# Editing a minibinder against a DUF3850 domain-containing protein

Target, a bacterial DUF3850 domain-containing protein: MARHELKILPQYFDAQLSGAKPFEVRCFDRDYQVGDEILLREIHPPYNVARPGAYTGRTILLIITYLLSGHDFEGIATGYVVLGTKFIAEAVSPNETKN

Starting binder: MKKFSEEEKRRIARKIIEEMRKFGFDPRNPEDRYDILSLMAQNGFKPIGLPASSIAASNFTPEEIAKLIAELL

Folding the sequences together gives this model.
Amino acid sequence: MARHELKILPQYFDAQLSGAKPFEVRCFDRDYQVGDEILLREIHPPYNVARPGAYTGRTILLIITYLLSGHDFEGIATGYVVLGTKFIAEAVSPNETKN
Amino acid sequence: MKKFSEEEKRRIARKIIEEMRKFGFDPRNPEDRYDILSLMAQNGFKPIGLPASSIAASNFTPEEIAKLIAELL
């Protein structure tokens, strides 16, 4: 069982947190499996901010409950995956570094 | 299904490189390449003039885009 760290923009972070968006659409660039964890790490947007792309310090822990791959479904683009997710916890990293 | 020519693919990859730099992403970093492509697909975000749905519905896969970005640096 693996944990995947993924970046997310603030509006989609909030949608995950509220439960409105219990899924993620990602490139299938790693071996996602049902039961794996996702640590969503919020980043600043690319504009109108002092540090574009830097982590904000907010995180959400999710579990993958469903996997729908573009390799298996014609309605999803090749090389992409839809991950059904279950909210586990929100956290603020106590020692978030900005590098 | 949309089929991009090799010249169109290069132009798309160059635009993605430009947007990565504006976002503070490093085009030389393989993880950052896939991160930006996922953010584009997830949000409908597109580099100027490039709808994400056209790229996603094409023969220009995320793996091929990432490789071409690396080649153009």

All structures here, and all verdicts on binding, are computed rather than measured.

## Binder helix 2 and the target's strands

Q: Is binding gained or reduced with Ser38 to Val and Gln42 to Lys?

A: Greatly reduced, by prediction. In the starting binder, Ser38 rests against target Arg26 and hydrogen-bonds to target Cys27's backbone, while Gln42 hydrogen-bonds to target Glu24. The mutant cannot be placed reliably. Valine lacks serine's hydroxyl, and lysine may be repelled by target Lys21 and Arg26.

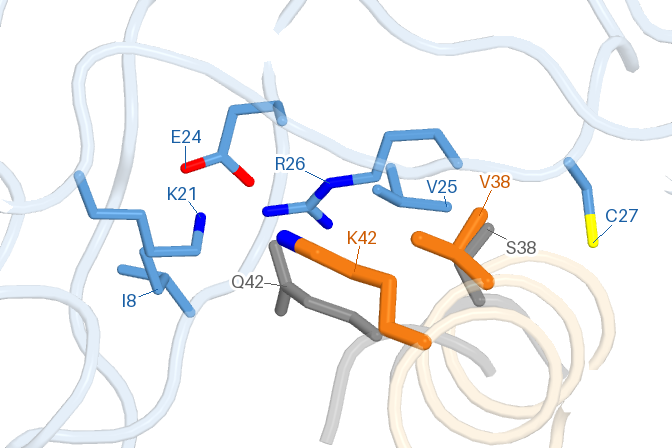
Ser38 to Val and Gln42 to Lys, overlaid on the earlier pose near target Glu24, Arg26 and Cys27, with old side chains gray, new ones orange and target residues blue. These views use one predicted model apiece and draw its polar contacts as dashes; only those that persist from model to model count as bonds in the text.

Q: Explain what Gln42 to Asp and Asn43 to Val do to binding.

A: They enhance predicted binding, and both enter the baseline. Asp42 trades the bond to target Glu24 for a salt bridge with target Lys21 and hydrogen bonds to target Val25's backbone. These may outweigh sitting near Glu24's like charge. In the adjoining loop, Val43 lies against target Tyr12, as asparagine does.

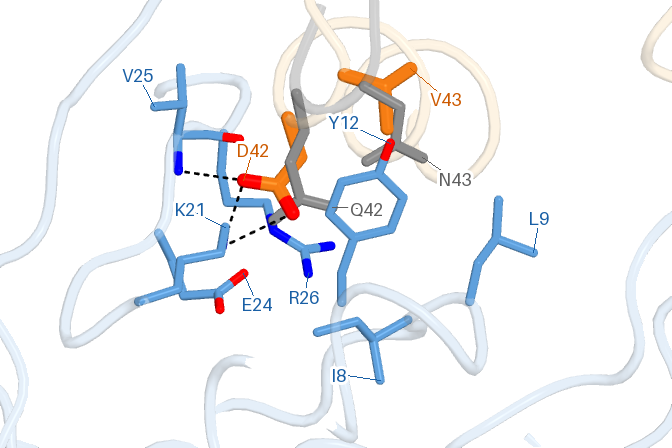
Gln42 to Asp and Asn43 to Val, with target Tyr12, Lys21, Glu24 and Val25.

## Binder helix 1 and the target's Pro46 loop

Q: Would Lys22 to Ala with Ala56 to Asn be a gain or a loss?

A: Neither; predicted binding is about the same, so the baseline stays. Binder residue 22 only grazes target Pro46 and Pro52 either way. In helix 3, Asn56 gives up alanine's contact with target Ala77, apparently at little cost.

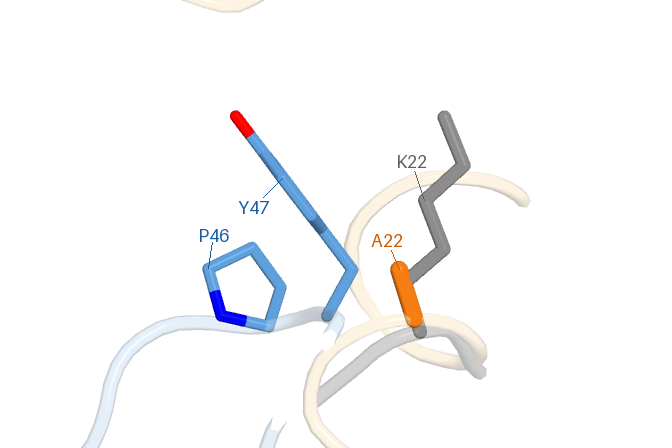
Lys22 to Ala, with target Pro46 and Tyr47.

Q: Is Lys22 to Ala with Ala66 to Ser worth making?

A: Probably, yes. A gain is predicted, and this becomes the baseline. Ala22 now settles against target Tyr47, which also hydrogen-bonds to binder Glu19. Residue 66, in helix 4, has no lasting target contact before or after, so the contacts don't explain why this pairing beats the previous one.

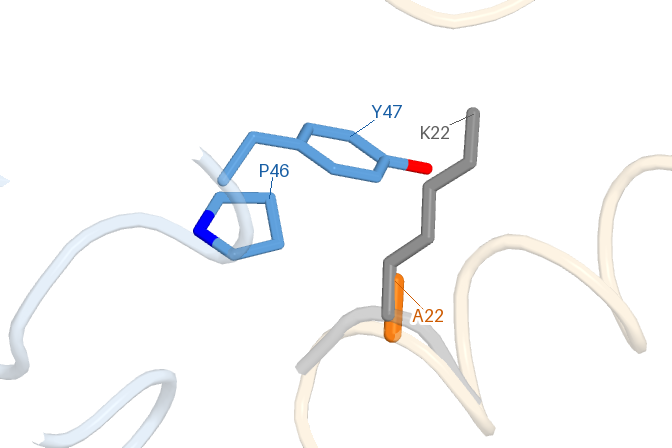
Lys22 to Ala beside target Pro46 and Tyr47.

Q: Is binding gained or reduced with Phe23 to Gly and Phe45 to His?

A: Reduced, in the model. Phe23's ring covers target Leu9, Ile43 and Pro46, whereas glycine offers only a backbone hydrogen bond to target Gly53. Loop residue 45 leaves target Tyr80 and merely brushes target Leu9 and Pro46. Lost hydrophobic burial is the likely cost.

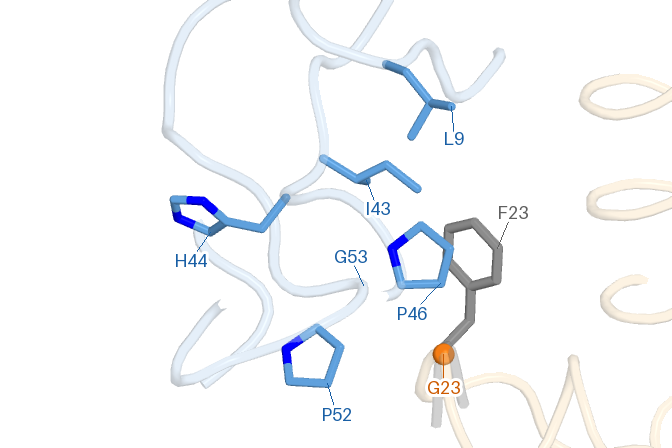
Phe23 to Gly, with target Leu9, Ile43, Pro46 and Gly53.

Q: What do Phe23 to Ser and Phe25 to Tyr do to binding?

A: They severely impair predicted binding, and no dependable pose emerges. Serine is probably too small and polar to replace Phe23, while tyrosine adds a hydroxyl to the loop residue lying against target Lys7.

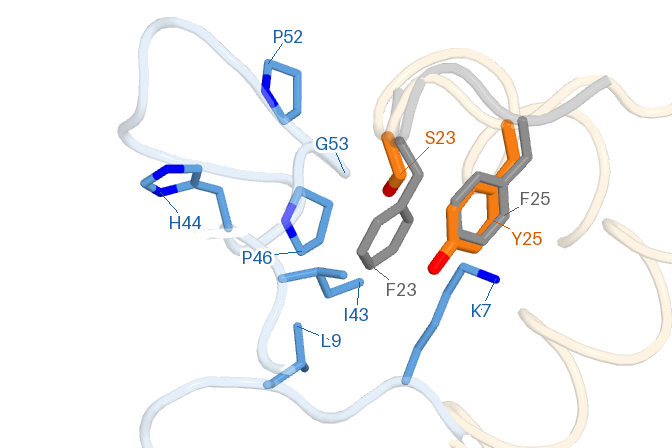
Phe23 to Ser and Phe25 to Tyr, with target Lys7, Leu9, Ile43 and Pro46.

Q: Would Glu19 to Leu with Ala22 to Val be a gain or a loss?

A: A predicted loss. Leucine cannot make Glu19's hydrogen bond to target Tyr47 and loses touch with the target. Val22 shifts from that tyrosine to target Pro46, so added hydrophobicity apparently fails to compensate.

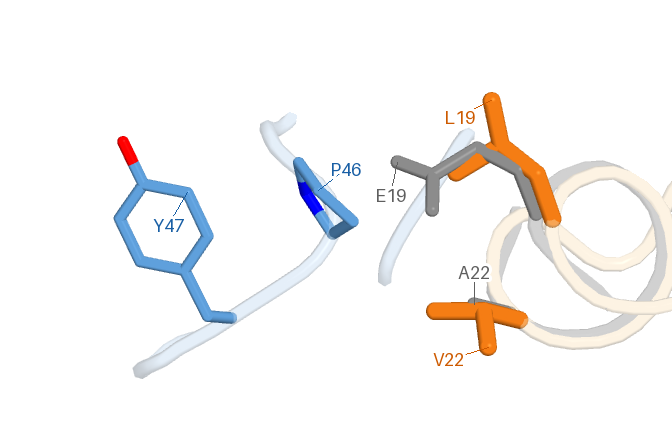
Glu19 to Leu and Ala22 to Val, with target Pro46 and Tyr47.

## Binder helices 2 and 4 and their neighbours

Q: Are Asn59 to His and Pro62 to Phe worthwhile?

A: Probably not; binding is predicted to fall steeply. Loop residue 59 loses its hydrogen bond to target Thr78. Pro62, in helix 4, nestles against target Cys27, Gly79 and Tyr80, but phenylalanine meets Cys27 and Asp29 instead. Its bulk may displace the binder, since binder Ser38 also loses its bond to Cys27.

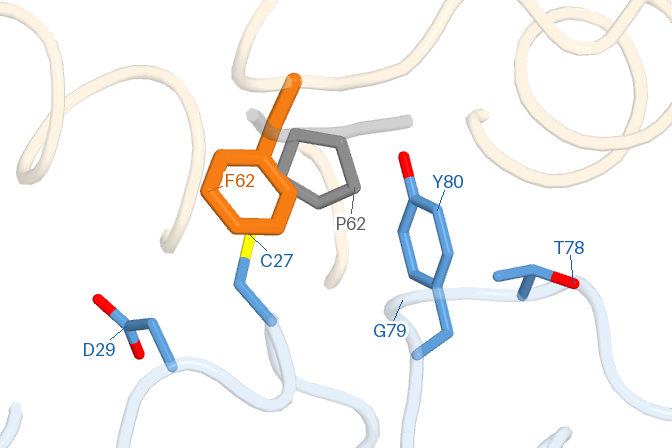
Pro62 to Phe, with target Cys27, Asp29, Gly79 and Tyr80.

Q: Is binding gained or reduced with Phe23 to Met and Asp32 to Glu?

A: Reduced, by prediction. Met23 keeps target Pro46 and makes a backbone hydrogen bond to target Gly53, but lets go of target Leu9 and Ile43. A flexible chain seems a poor substitute for the ring. Binder residue 32 makes no steady contact in either form.

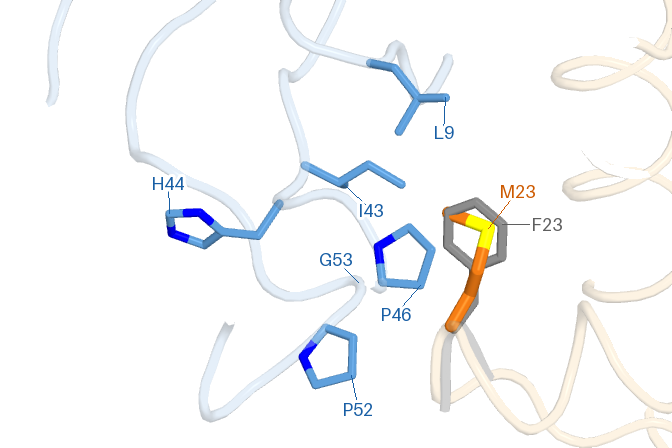
Phe23 to Met, with target Leu9, Ile43, Pro46 and Gly53.

Q: Explain how Ala41 to Asp and Asn59 to Leu affect binding.

A: They sharply impair modelled binding. Ala41 touches target Val25 and Tyr80, but aspartate keeps only Tyr80, and its charge probably suits this hydrophobic spot badly. Binder Asp42 loses its salt bridge to target Lys21, and Leu59 drops the bond to target Thr78.

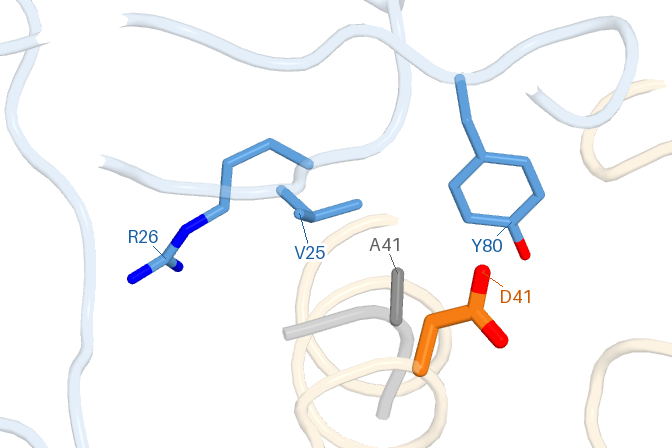
Ala41 to Asp, with target Val25 and Tyr80.

Q: Would Phe25 to Asn with Asp35 to Thr be a gain or a loss?

A: A large predicted loss. Both original residues hold target Lys7, Phe25 by packing and Asp35 also by a salt bridge. Asn25 hardly reaches it, and neutral Thr35 touches it without pairing with its charge.

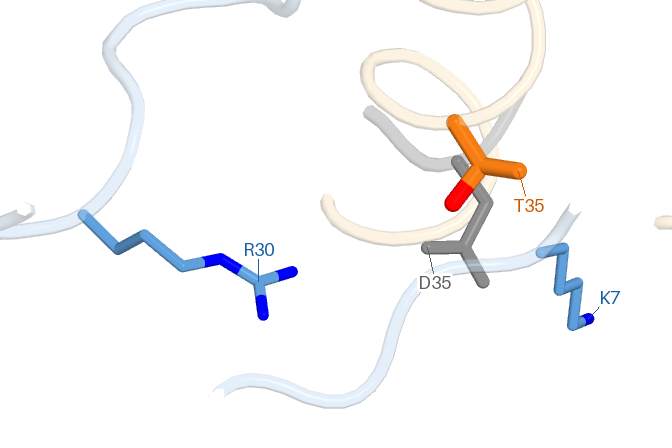
Asp35 to Thr, with target Lys7 and Arg30.

Q: Is Asp32 to Glu with Ser38 to Glu worth trying?

A: Probably not; a large drop is predicted. Binder residue 32 again lacks steady contacts. Glu38 keeps the bond to target Cys27 and gains a salt bridge with target Arg26, but approaches negatively charged target Asp29. Binder Leu39 also slips off target Lys7 and Ile8. Repulsion and crowding may outweigh the new bridge.

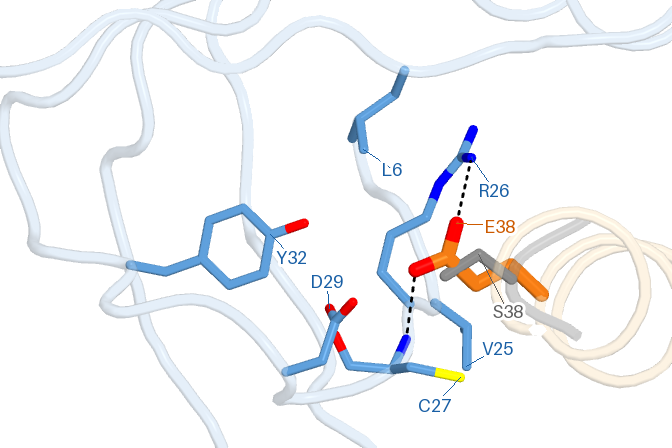
Ser38 to Glu, with target Arg26, Cys27 and Asp29.

Q: Is binding gained or reduced with Leu39 to Trp and Pro62 to His?

A: Heavily reduced, in the model, with no trustworthy pose. Leu39 fits against target Lys7 and Ile8, and Pro62 against target Cys27, Gly79 and Tyr80. Either larger side chain could overfill its site.

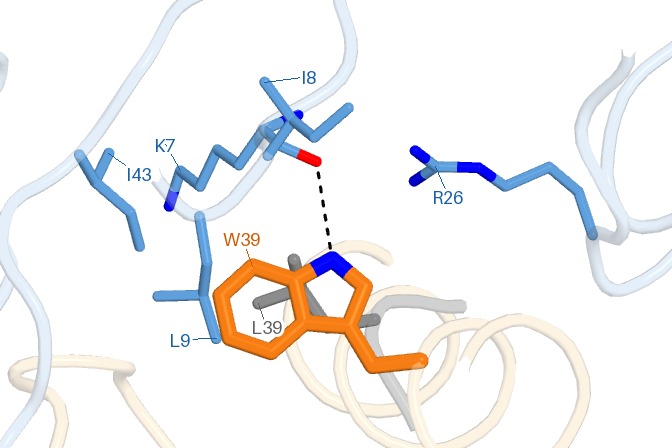
Leu39 to Trp, with target Lys7, Ile8 and Leu9.

Q: What do Phe25 to Ala and Pro62 to Arg do to binding?

A: They badly impair predicted binding, leaving the pose uncertain. Alanine removes the ring lying on target Lys7, and arginine puts a long, charged chain where compact proline fits. Either could be responsible.

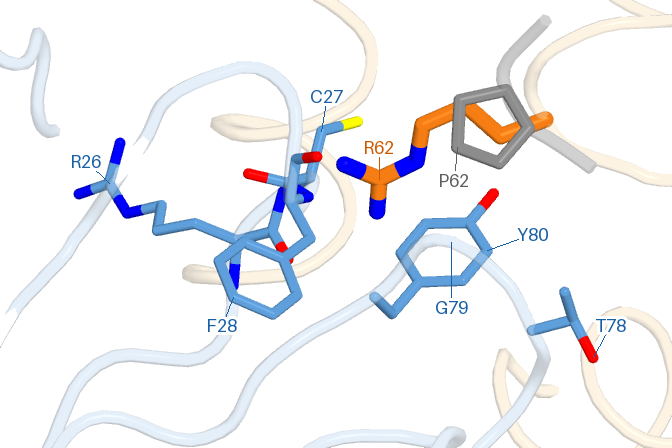
Pro62 to Arg, overlaid on the earlier pose near target Cys27, Gly79 and Tyr80.

## The end of binder helix 2, with helix 3

Q: Would Asp42 to Gly with Ile55 to Pro be a gain or a loss?

A: A large predicted loss. Glycine gives up the baseline's salt bridges to target Lys21 and Arg26 and hydrogen bonds to target Val25. Pro55 loses isoleucine's contact with target Tyr80 and may distort helix 3.

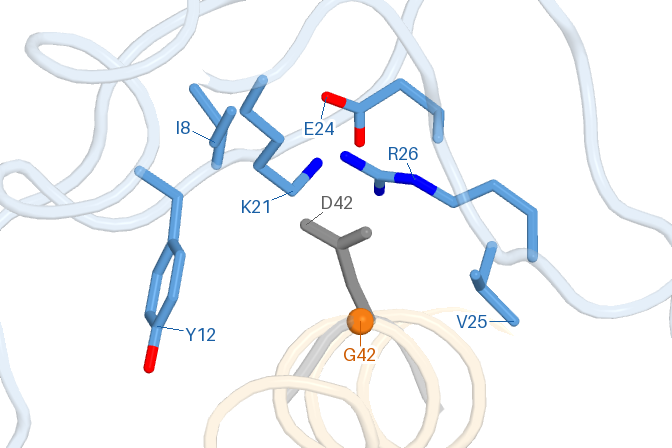
Asp42 to Gly, with target Lys21, Val25 and Arg26.

Q: Are Asp42 to Glu and Ala56 to Leu worth making?

A: Probably not; binding is predicted to fall. Glu42 keeps the bridge to target Lys21 but engages target Tyr12 in place of Val25 and Arg26, suggesting that length matters as well as charge. Leu56 loses contact with target Ala77.

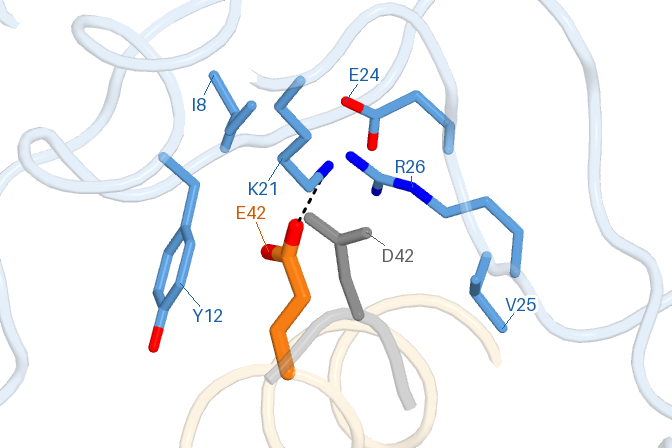
Asp42 to Glu, with target Tyr12, Lys21, Val25 and Arg26.

Q: Is binding gained or reduced with Ala41 to Ile and Val43 to Asn?

A: Gained, by prediction, and both edits are kept. Ile41 offers more hydrophobic surface to the same target residues, Val25 and Tyr80. The restored Asn43 still touches target Tyr12 and now also meets target Leu9, hydrogen-bonding to its backbone. Either edit may drive the gain, which comes although binder Ala22 leaves target Tyr47.

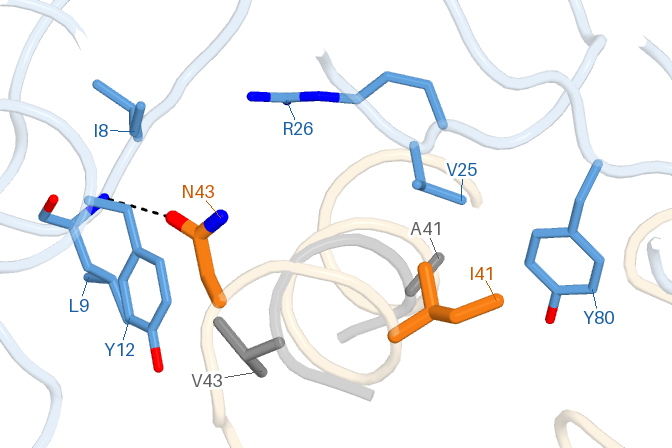
Ala41 to Ile and Val43 to Asn, with target Leu9, Tyr12, Val25 and Tyr80.

## What this target wants

The best design carries Lys22 to Ala, Ala41 to Ile, Gln42 to Asp and Ala66 to Ser. Its interface is confidently modelled, and its predicted binding far exceeds the starting binder's.

Final binder: MKKFSEEEKRRIARKIIEEMRAFGFDPRNPEDRYDILSLMIDNGFKPIGLPASSIAASNFTPEEISKLIAELL

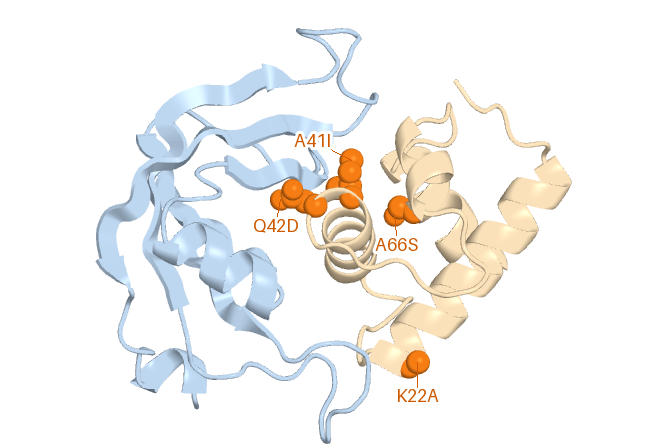
The final complex, with the target pale blue, the binder pale orange and side chains that differ from the start as orange spheres.

Because edits come in pairs, preferences at single positions are inferences. Along binder helix 2, the predictions favor Asp35 for target Lys7, a small Ser38 bonded to target Cys27's backbone, and hydrophobic Ile41 against target Val25 and Tyr80. They also favor a short acid at 42, reaching target Lys21 and Val25's backbone, followed by Asn43 against target Leu9 and Tyr12.

Around that helix, they favor Phe23 on target Ile43 and Pro46, Phe25 on target Lys7, and compact Pro62 against target Cys27, Gly79 and Tyr80. They disfavor replacing either phenylalanine, adding bulk at binder positions 38, 39 or 62, putting an acid at 41, and removing or lengthening the acid at 42.